# Mutating a nanobody against a YCII-related domain-containing protein

The target is a YCII-related domain-containing protein from Microbacteriaceae.

Target sequence: MKVMLMMWSDGSYAGGGSAEDYAAWADYGASLRDDGIFVASGQFAEAGGGVSITTDPSTPDGPAGTTPARAGLVGYYLLDCSSHDEAVRAARRAPLYGSVEVRELAKY

Starting nanobody, numbered sequentially along the chain like the target: EVKLVESGGGLVQPGGSLRLSCAASGSSFSIKAMGWYRQTPGKQRDLVADITSDGDTNYGDSVKGRFTISRDNTKNTVYLQMNSLKPEDTAVYYCYGAVGPFEAYWGQGTQVTVSS

The predicted pose of the binder on its target:
């Protein structure tokens, strides 16, 4: 099953940059690969934050609504897990101060 | 995905010198921090040195004054000049590269052996 882990920082993170923080995240990625569940990951750019664009297919040429994206989403991991429990265990071991949102991708 | 390729390890006599390098590939942007840890079997890994894209350096106490870290941001490559090598420097040296605080990678490791 494909699972998206969305990494929500609680803002108490020191901003990262210590060698210990980098080692912890390198270990996390390596552990996911060693378990054979890693598919992809990324870190979102912090500067400027994200945007949220409101769309309306019935008026595609109309003004798009633009607002700041919800703060705190710092990165993601895409996994291929054998079970929901495996995905939760993988989320639980992330070295994040904050929360990990676990979302299963639909199969159609 | 970022891949780190280490080179420059080997066998050297005590008092000798060695230069390690580590190149990051698979990224079109500068790596925020790069550096080296080392590990001997059965022990925790130790920080050797790291350097940020701004040029800020950090050294482990046991290597300070003997090792020099540098980087070429245009090549996403870090270098470790190791002078006055001692038998206790014998270890596997792992490069790491951090895209940012939440995405970092290990290299495969390169063996450094300091022995007569």
């Amino acid at each position: 099953m494909k699972v998206m882990l969305m990494m929500w920082s609680d803002g108490s993170y020191a901003g990262g940059g210590s060698a210990e923080d980098y080692a912890a995240w390198a270990d996390y990625g390596a552990s996911l690969r060693d378990d054979g569940i890693f598919v992809a990951s990324g870190q979102f750019a912090e500067a400027g934050g994200g945007v949220s664009i409101t769309t309306d297919p019935s008026t595609p040429d109309g003004p798009a609504g633009t607002t700041p994206a919800r703060a705190g989403l710092v990165g993601y991991y895409l996994l291929d897990c054998s079970s929901h429990d495996e995905a939760v265990r993988a989320a639980r071991r992330a070295p994040l101060y904050g929360s990990v949102e676990v979302r299963e991708l639909a199969k159609y | 995905e970022v891949k780190l390729v280490e080179s420059g390890g080997g066998l050297v006599q005590p008092g000798g010198s060695l230069r390690l390098s580590c190149a990051a590939s698979g990224s079109s942007f500068s790596i925020k921090a790069m550096g080296w840890y080392r590990q001997t079997p059965g022990k925790q890994r130790d920080l050797v040195a790291d350097i940020t894209s701004d040029g800020d350096t950090n050294y482990g106490d046991s290597v300070k004054g003997r090792f020099t870290i540098s980087r070429d941001n245009t090549k996403n490559t870090v270098y470790l000049q190791m002078n006055s090598l001692k038998p206790e420097d014998t270890a596997v040296y792992y490069c790491y590269g951090a895209v940012g605080p939440f995405e970092a990678y290990w290299g495969q490791g390169t063996q450094v052996t300091v022995s007569s």

Every structure and every change in binding described here is computed, not measured.

## p.Ala98Lys

Problem: Is predicted binding lost with p.Ala98Lys?

Solution: Yes, it declines sharply. The binder's Ala98, in CDR3, rests against Tyr22 on a target helix. With lysine, no reliable pose emerges, perhaps because a long, charged side chain fits poorly where a methyl group meets the ring. The starting design stays.

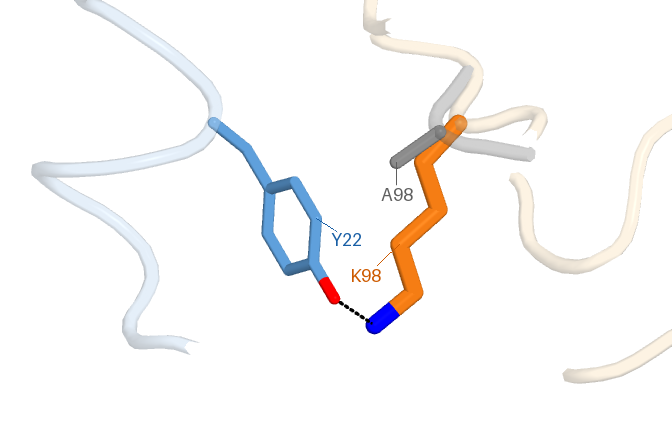
Close-up of p.Ala98Lys by target Tyr22, with the old side chain gray, the new one orange and the target blue. Only one of the repeated predictions is pictured each time, with dashes for its possible hydrogen bonds; the text counts only contacts that most of the models share.

## p.Asp50Lys/p.Phe102Leu

Problem: Does modelled binding survive p.Asp50Lys/p.Phe102Leu intact?

Solution: No, it weakens greatly. Before mutation, the binder's Asp50 in CDR2 only grazes target Ala19, while Phe102 in CDR3 nestles among target Tyr13, Trp25, Gln43, Val74 and Leu96. The mutant cannot be placed with confidence. The charge reversal, the smaller side chain at 102 or both could be responsible, and neither is kept.

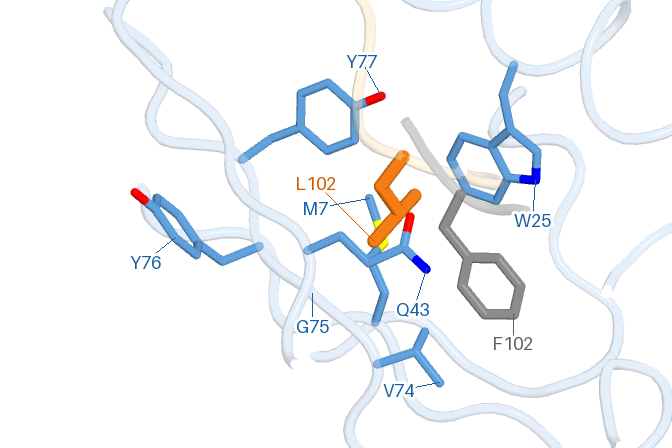
Close-up of p.Phe102Leu among target residues including Trp25, Gln43, Val74 and Tyr77.

## p.Gly100Ile

Problem: Is the predicted effect of p.Gly100Ile on affinity enhancing, neutral or detrimental?

Solution: Neutral. Gly100 in the binder's CDR3 brushes target Tyr22 and Gln43, and isoleucine presses more fully against Gln43. The pose shifts, bringing binder Lys32 onto target Tyr22 but breaking the salt bridge from binder Glu1 to target Arg33. Gains and losses seem to cancel, and glycine stays.

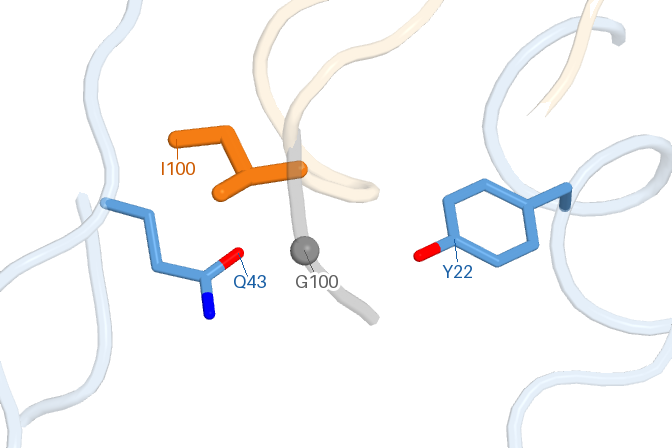
Close-up of p.Gly100Ile with target Tyr22 and Gln43.

## p.Pro101Phe

Problem: Could you say whether, after p.Pro101Phe, the binder is expected to attach better than before?

Solution: Yes, it attaches better in the prediction. Pro101 in the binder's CDR3 lies against target Gly15 and Gly16, with a backbone hydrogen bond to Trp25. Phenylalanine instead reaches target Tyr13, Gly17, Asp21, Tyr22 and Trp25, and its backbone bonds to Gln43. The neighboring binder Phe102 resettles against target Met7 and Gly42.

The broad ring plausibly suits these aromatic surroundings, and replacing proline also frees a backbone NH. This becomes the best design so far.

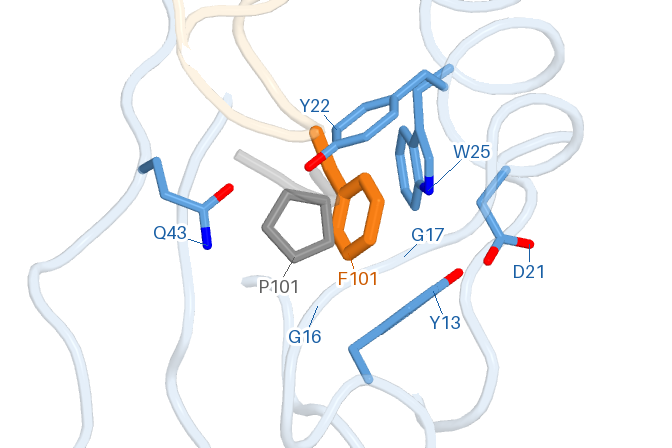
Close-up of p.Pro101Phe with target residues including Tyr13, Tyr22, Trp25 and Gln43.

## p.Ser30Pro/p.Gly100Ser

Problem: Is binding predicted to suffer with p.Ser30Pro/p.Gly100Ser?

Solution: Yes, it declines. Binder position 30, in CDR1, has no lasting contact with the target as either residue. Ser100 leans on target Gln43, which glycine only brushes. These contacts do not explain the decline, and the pair is dropped.

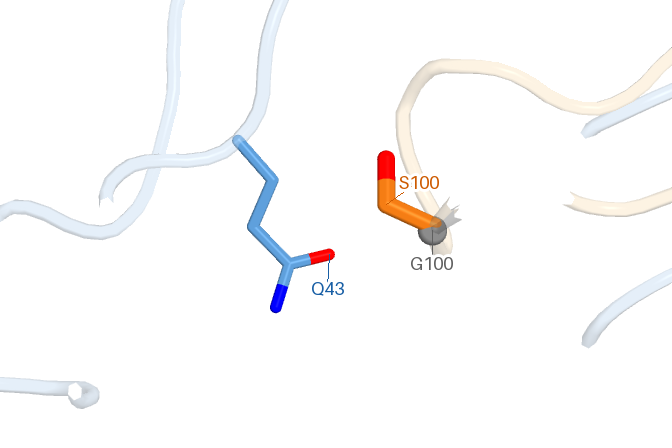
Close-up of p.Gly100Ser beside target Gln43.

## p.Lys32Leu/p.Gly100Ser

Problem: Does predicted binding come through p.Lys32Leu/p.Gly100Ser intact?

Solution: No, it weakens. Leucine at binder position 32, in CDR1, skims target Tyr22 just as lysine does, and Ser100 again meets target Gln43. Serine is common to this mutant and the previous one, which makes it the likelier cause. Simple crowding is a poor explanation, since the larger isoleucine is tolerated in the starting design. Neither mutation is kept.

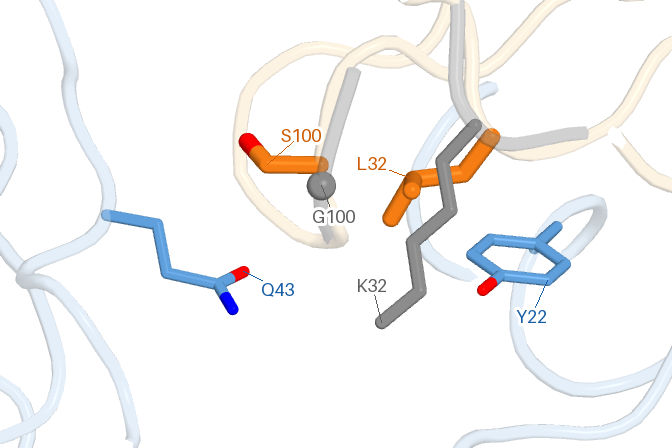
Close-up of p.Lys32Leu/p.Gly100Ser with target Tyr22 and Gln43.

## p.Lys32Leu/p.Ala104Thr

Problem: How would you classify the computed effect of p.Lys32Leu/p.Ala104Thr on affinity: enhancing, neutral or detrimental?

Solution: Enhancing. This time the binder's Leu32 settles against target Tyr22, a reasonable partner for a nonpolar side chain. In CDR3, Thr104 keeps alanine's contact with target Ala26 but not with Trp25. The binder's framework also moves along the helix, with Tyr37 switching its hydrogen bond from the backbone of target Ala19 to that of Ala23.

Neither mutation can be credited alone. Both join Phe101 in the best design so far.

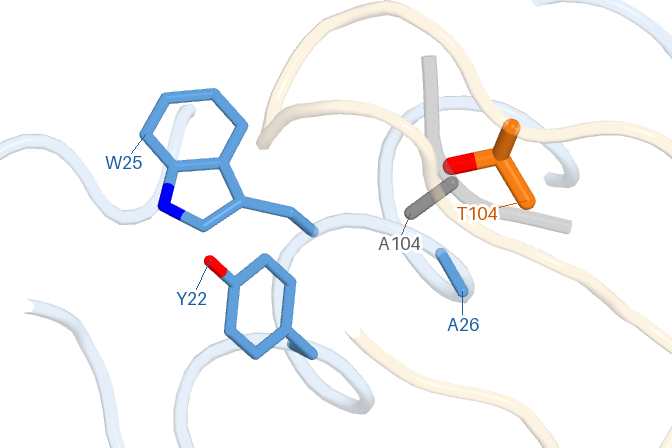
Close-up of p.Ala104Thr with target Tyr22, Trp25 and Ala26.

## p.Asp50Tyr/p.Asn58Leu

Problem: Would you tell us whether the modelled binder attaches better after p.Asp50Tyr/p.Asn58Leu?

Solution: No, it is predicted to attach far less well. In the binder's CDR2, Asp50 sits against target Ala19, and Asn58 against Ala19 and Glu20. Tyr50 moves to target Tyr22 and Ala23, while Leu58 only grazes Ala23. New framework hydrogen bonds to target Asp34 do not compensate. A bulky ring at 50 or a lost polar side chain near target Glu20 might be the cost. Both mutations are discarded.

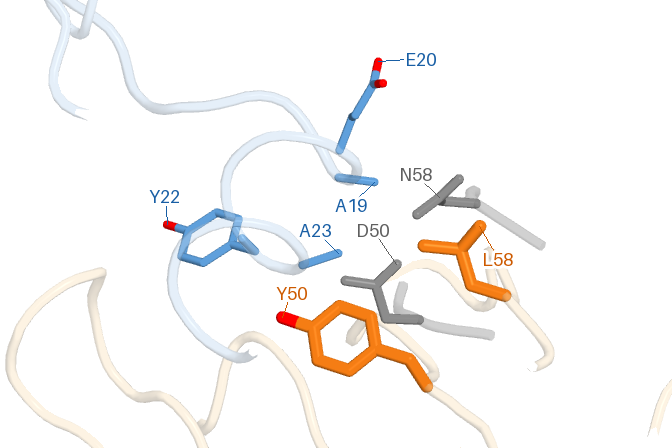
Close-up of p.Asp50Tyr/p.Asn58Leu with target Ala19, Glu20, Tyr22 and Ala23.

## p.Phe101Gly

Problem: Is binding expected to be lost with p.Phe101Gly?

Solution: Yes, predicted binding declines. Glycine at binder position 101 keeps the backbone hydrogen bond to target Gln43 but gives up all the ring's packing, including that on target Tyr22 and Trp25. The bond alone appears insufficient, and glycine may also loosen the loop. Phe101 stays.

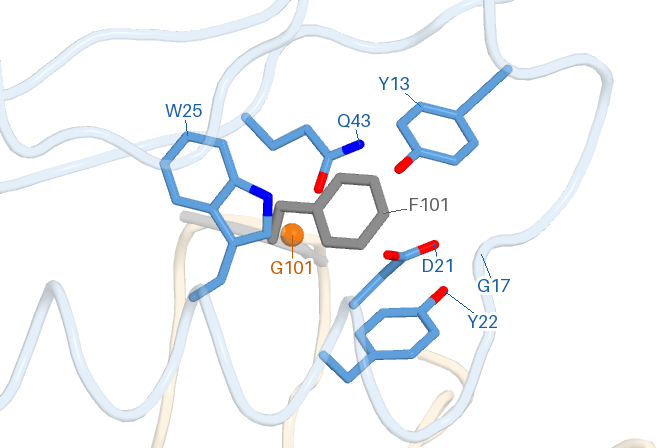
Close-up of p.Phe101Gly with target residues including Tyr13, Tyr22, Trp25 and Gln43.

## p.Ser30Pro/p.Glu103Asn

Problem: Does computed binding survive p.Ser30Pro/p.Glu103Asn intact?

Solution: Yes, essentially intact. The binder's Pro30 again makes no lasting target contact. In CDR3, Glu103 rests on target Gly42, whereas the shorter, uncharged asparagine only skims Ser41, Gly42 and Gln43. The glutamate's charge seems dispensable, and the tolerance of Pro30 adds to the suspicion on Ser100. The best design so far is unchanged.

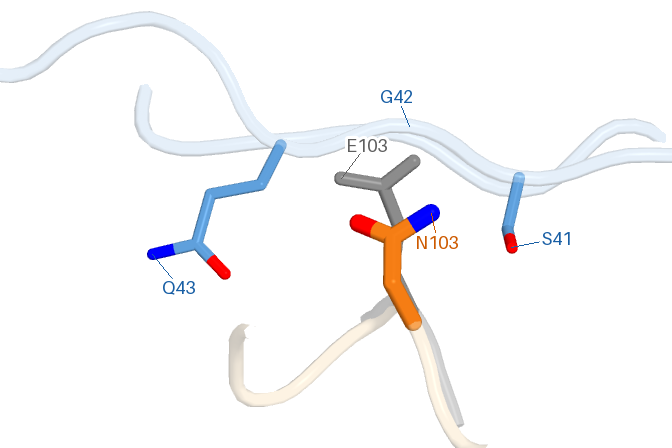
Close-up of p.Glu103Asn along target Ser41, Gly42 and Gln43.

## p.Asp50Leu/p.Phe101Asn

Problem: Is p.Asp50Leu/p.Phe101Asn enhancing, neutral or detrimental for predicted affinity?

Solution: Enhancing. Where the binder's Asp50 meets only target Ala19, leucine covers Ala19, Tyr22 and Ala23, a largely nonpolar patch that should suit it better than a carboxylate. Binder Asn101 gives up much of phenylalanine's reach but, unlike glycine, still touches target Trp25 while keeping the backbone bond to Gln43. Framework residues Gln39 and Gln44 of the binder now engage target Asp34.

Leu50 is a tempting explanation, but no mutant isolates it. Both mutations enter the best design so far.

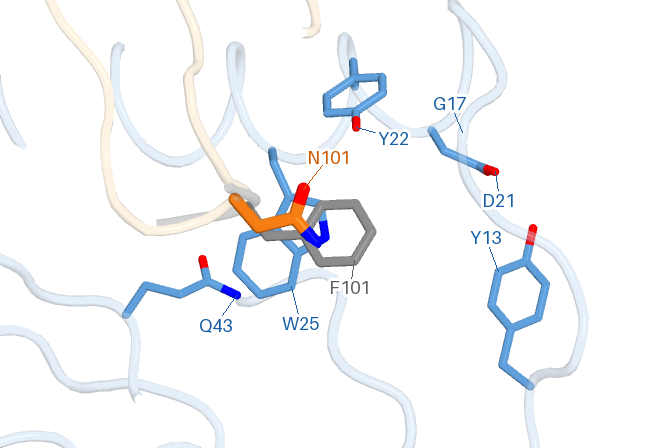
Close-up of p.Phe101Asn with target residues including Tyr22, Trp25 and Gln43.

## p.Leu50Ile/p.Asn101Thr

Problem: Could you say whether p.Leu50Ile/p.Asn101Thr makes the binder attach better in the model?

Solution: No, about as before. The binder's Ile50 covers the same target Ala19, Tyr22 and Ala23, and Thr101 retains both the contact with target Trp25 and the backbone bond to Gln43. Similar size and polarity seem to do the same job at each site. Leu50 and Asn101 stay.

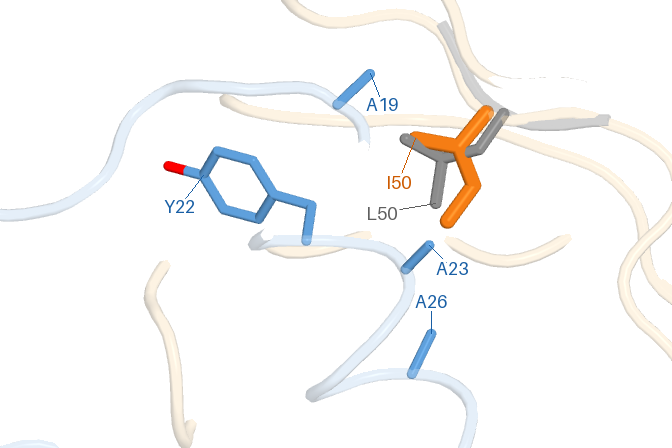
Close-up of p.Leu50Ile with target Ala19, Tyr22, Ala23 and Ala26.

## p.Tyr96Arg/p.Phe102Asp

Problem: Is modelled binding lost with p.Tyr96Arg/p.Phe102Asp?

Solution: Yes, it drops steeply. In the best design so far, the binder's Tyr96 in CDR3 rests on target Ala26, and Phe102 fills a pocket lined by target Met7, Trp25, Gly42, Gln43, Val74, Gly75 and Tyr77. The mutant yields no dependable pose. Burying a short carboxylate there is probably costly, though Arg96 may contribute. The pair is rejected.

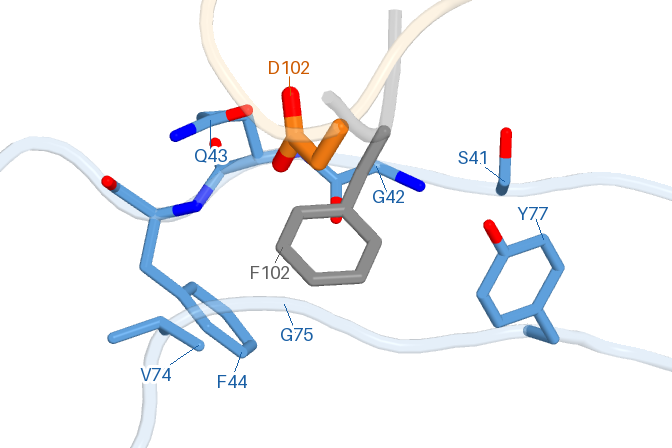
Close-up of p.Phe102Asp laid onto the earlier design's pose, with target residues including Gln43, Val74 and Tyr77.

## p.Ala98Thr/p.Phe102Thr

Problem: Is binding predicted to survive p.Ala98Thr/p.Phe102Thr intact?

Solution: No, it weakens. The binder's Thr98 presses on target Tyr22, which alanine by now only brushes. Thr102 adds hydrogen bonds to target Gly42 and Gln43 but no longer reaches Met7 or Val74. Extra polar bonds may not make up for an underfilled pocket, although Thr98 could share the blame. Neither is kept.

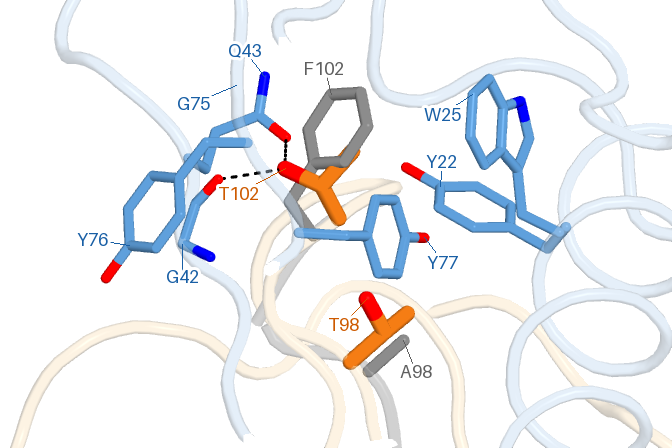
Close-up of p.Ala98Thr/p.Phe102Thr with target residues including Tyr22, Trp25, Gln43 and Tyr77.

## p.Leu32Glu/p.Phe102Tyr

Problem: Would you call the expected effect of p.Leu32Glu/p.Phe102Tyr on affinity enhancing, neutral or detrimental?

Solution: Neutral. The binder's Glu32 still lies against target Tyr22, so that contact does not require leucine. Tyr102 preserves phenylalanine's pocket contacts and adds a hydrogen bond between its backbone and that of target Gly42. The pocket appears to accept either ring. The best design so far stands.

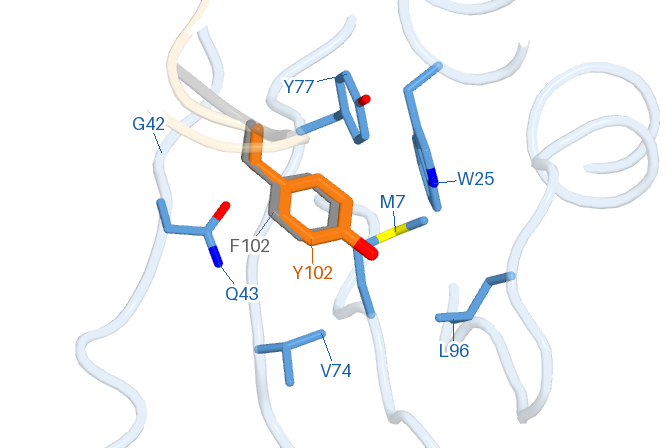
Close-up of p.Phe102Tyr among target residues including Met7, Trp25, Val74 and Tyr77.

## p.Tyr96Val/p.Phe102Arg

Problem: Can you tell us whether the binder is predicted to attach better after p.Tyr96Val/p.Phe102Arg?

Solution: No, much as before. The binder's Val96 loses tyrosine's contact with target Ala26. Arg102 still reaches target Met7, Trp25, Val74 and Tyr77, and its side chain hydrogen-bonds to Gln43. Its long carbon chain and flat tip may stand in for a ring, suggesting that reach matters more here than strict hydrophobicity. Neither mutation is carried forward.

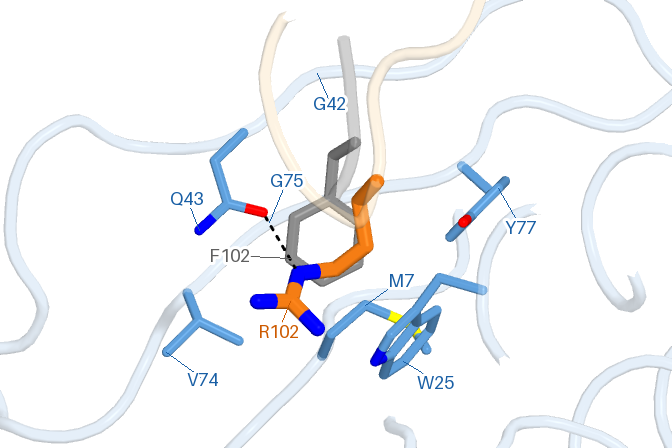
Close-up of p.Phe102Arg among target residues including Met7, Trp25, Gln43 and Tyr77.

## p.Thr57Asp

Problem: Is computed binding lost with p.Thr57Asp?

Solution: No, it is preserved. Binder position 57, in CDR2, only grazes target Ala19 as either threonine or aspartate. The added charge probably sits too far out to matter. Thr57 stays.

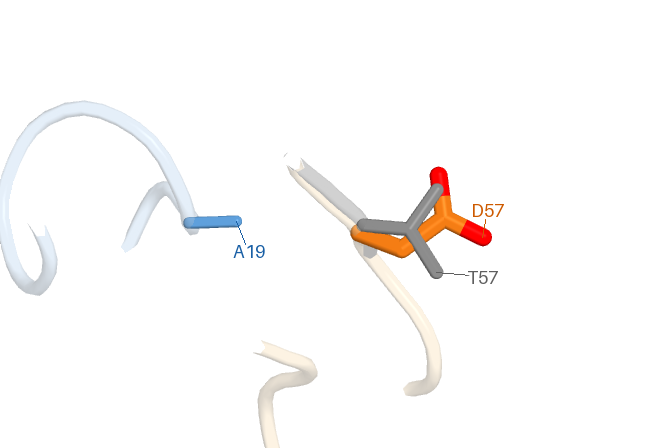
Close-up of p.Thr57Asp near target Ala19.

## p.Leu32Lys/p.Asn101Pro

Problem: Does predicted binding survive p.Leu32Lys/p.Asn101Pro intact?

Solution: Yes, with little change. Both binder positions return to their starting residues. Lys32 lies against target Tyr22, and Pro101 keeps the contact with target Trp25 while losing the backbone bond to Gln43. Neither Leu32 nor that bond seems essential in this setting, which hints that Leu50, Thr104 or both sustain the gains. Leu32 and Asn101 are retained.

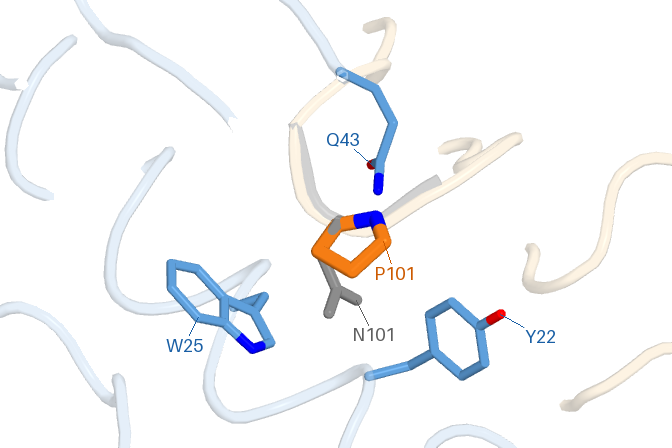
Close-up of p.Asn101Pro with target Tyr22, Trp25 and Gln43.

## The resulting design

The best design overall carries p.Lys32Leu/p.Asp50Leu/p.Pro101Asn/p.Ala104Thr. It is predicted to bind far better than the starting nanobody, with a confidently modelled interface.

Final sequence: EVKLVESGGGLVQPGGSLRLSCAASGSSFSILAMGWYRQTPGKQRDLVALITSDGDTNYGDSVKGRFTISRDNTKNTVYLQMNSLKPEDTAVYYCYGAVGNFETYWGQGTQVTVSS

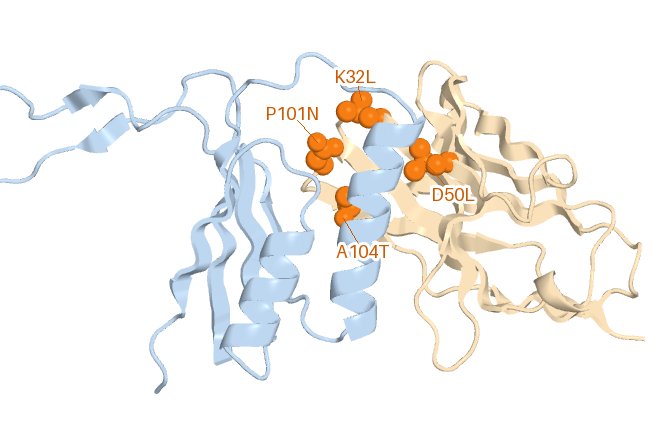
The final complex, with the target pale blue, the binder pale orange and the side chains that differ from the start as orange spheres.

## What this target wants from a binder

The predictions favor a large side chain at binder position 102, filling the pocket around target Met7, Trp25, Val74 and Tyr77 while its backbone bonds to Ser41 and Gln43. Phenylalanine, tyrosine and arginine all serve. Mutants with leucine, threonine or aspartate there fare worse, though each also carries another mutation.

Along the target helix, they favor leucine or isoleucine at binder position 50, against target Ala19, Tyr22 and Ala23. Binder position 101 needs a side chain that touches target Trp25, but it need not be aromatic. Position 32 meets target Tyr22 as leucine, lysine or glutamate. Thr104 arrives with an improvement, although its role is unresolved. The binder's framework completes the interface, with Tyr37 bonding to target Asp27, and Gln39 and Arg45 to target Asp34.

On the binder, the predictions argue against lysine at 98 and glycine at 101. With less certainty, because these come in pairs, they also disfavor serine at 100, lysine or tyrosine at 50, leucine at 58, arginine at 96 and threonine at 98.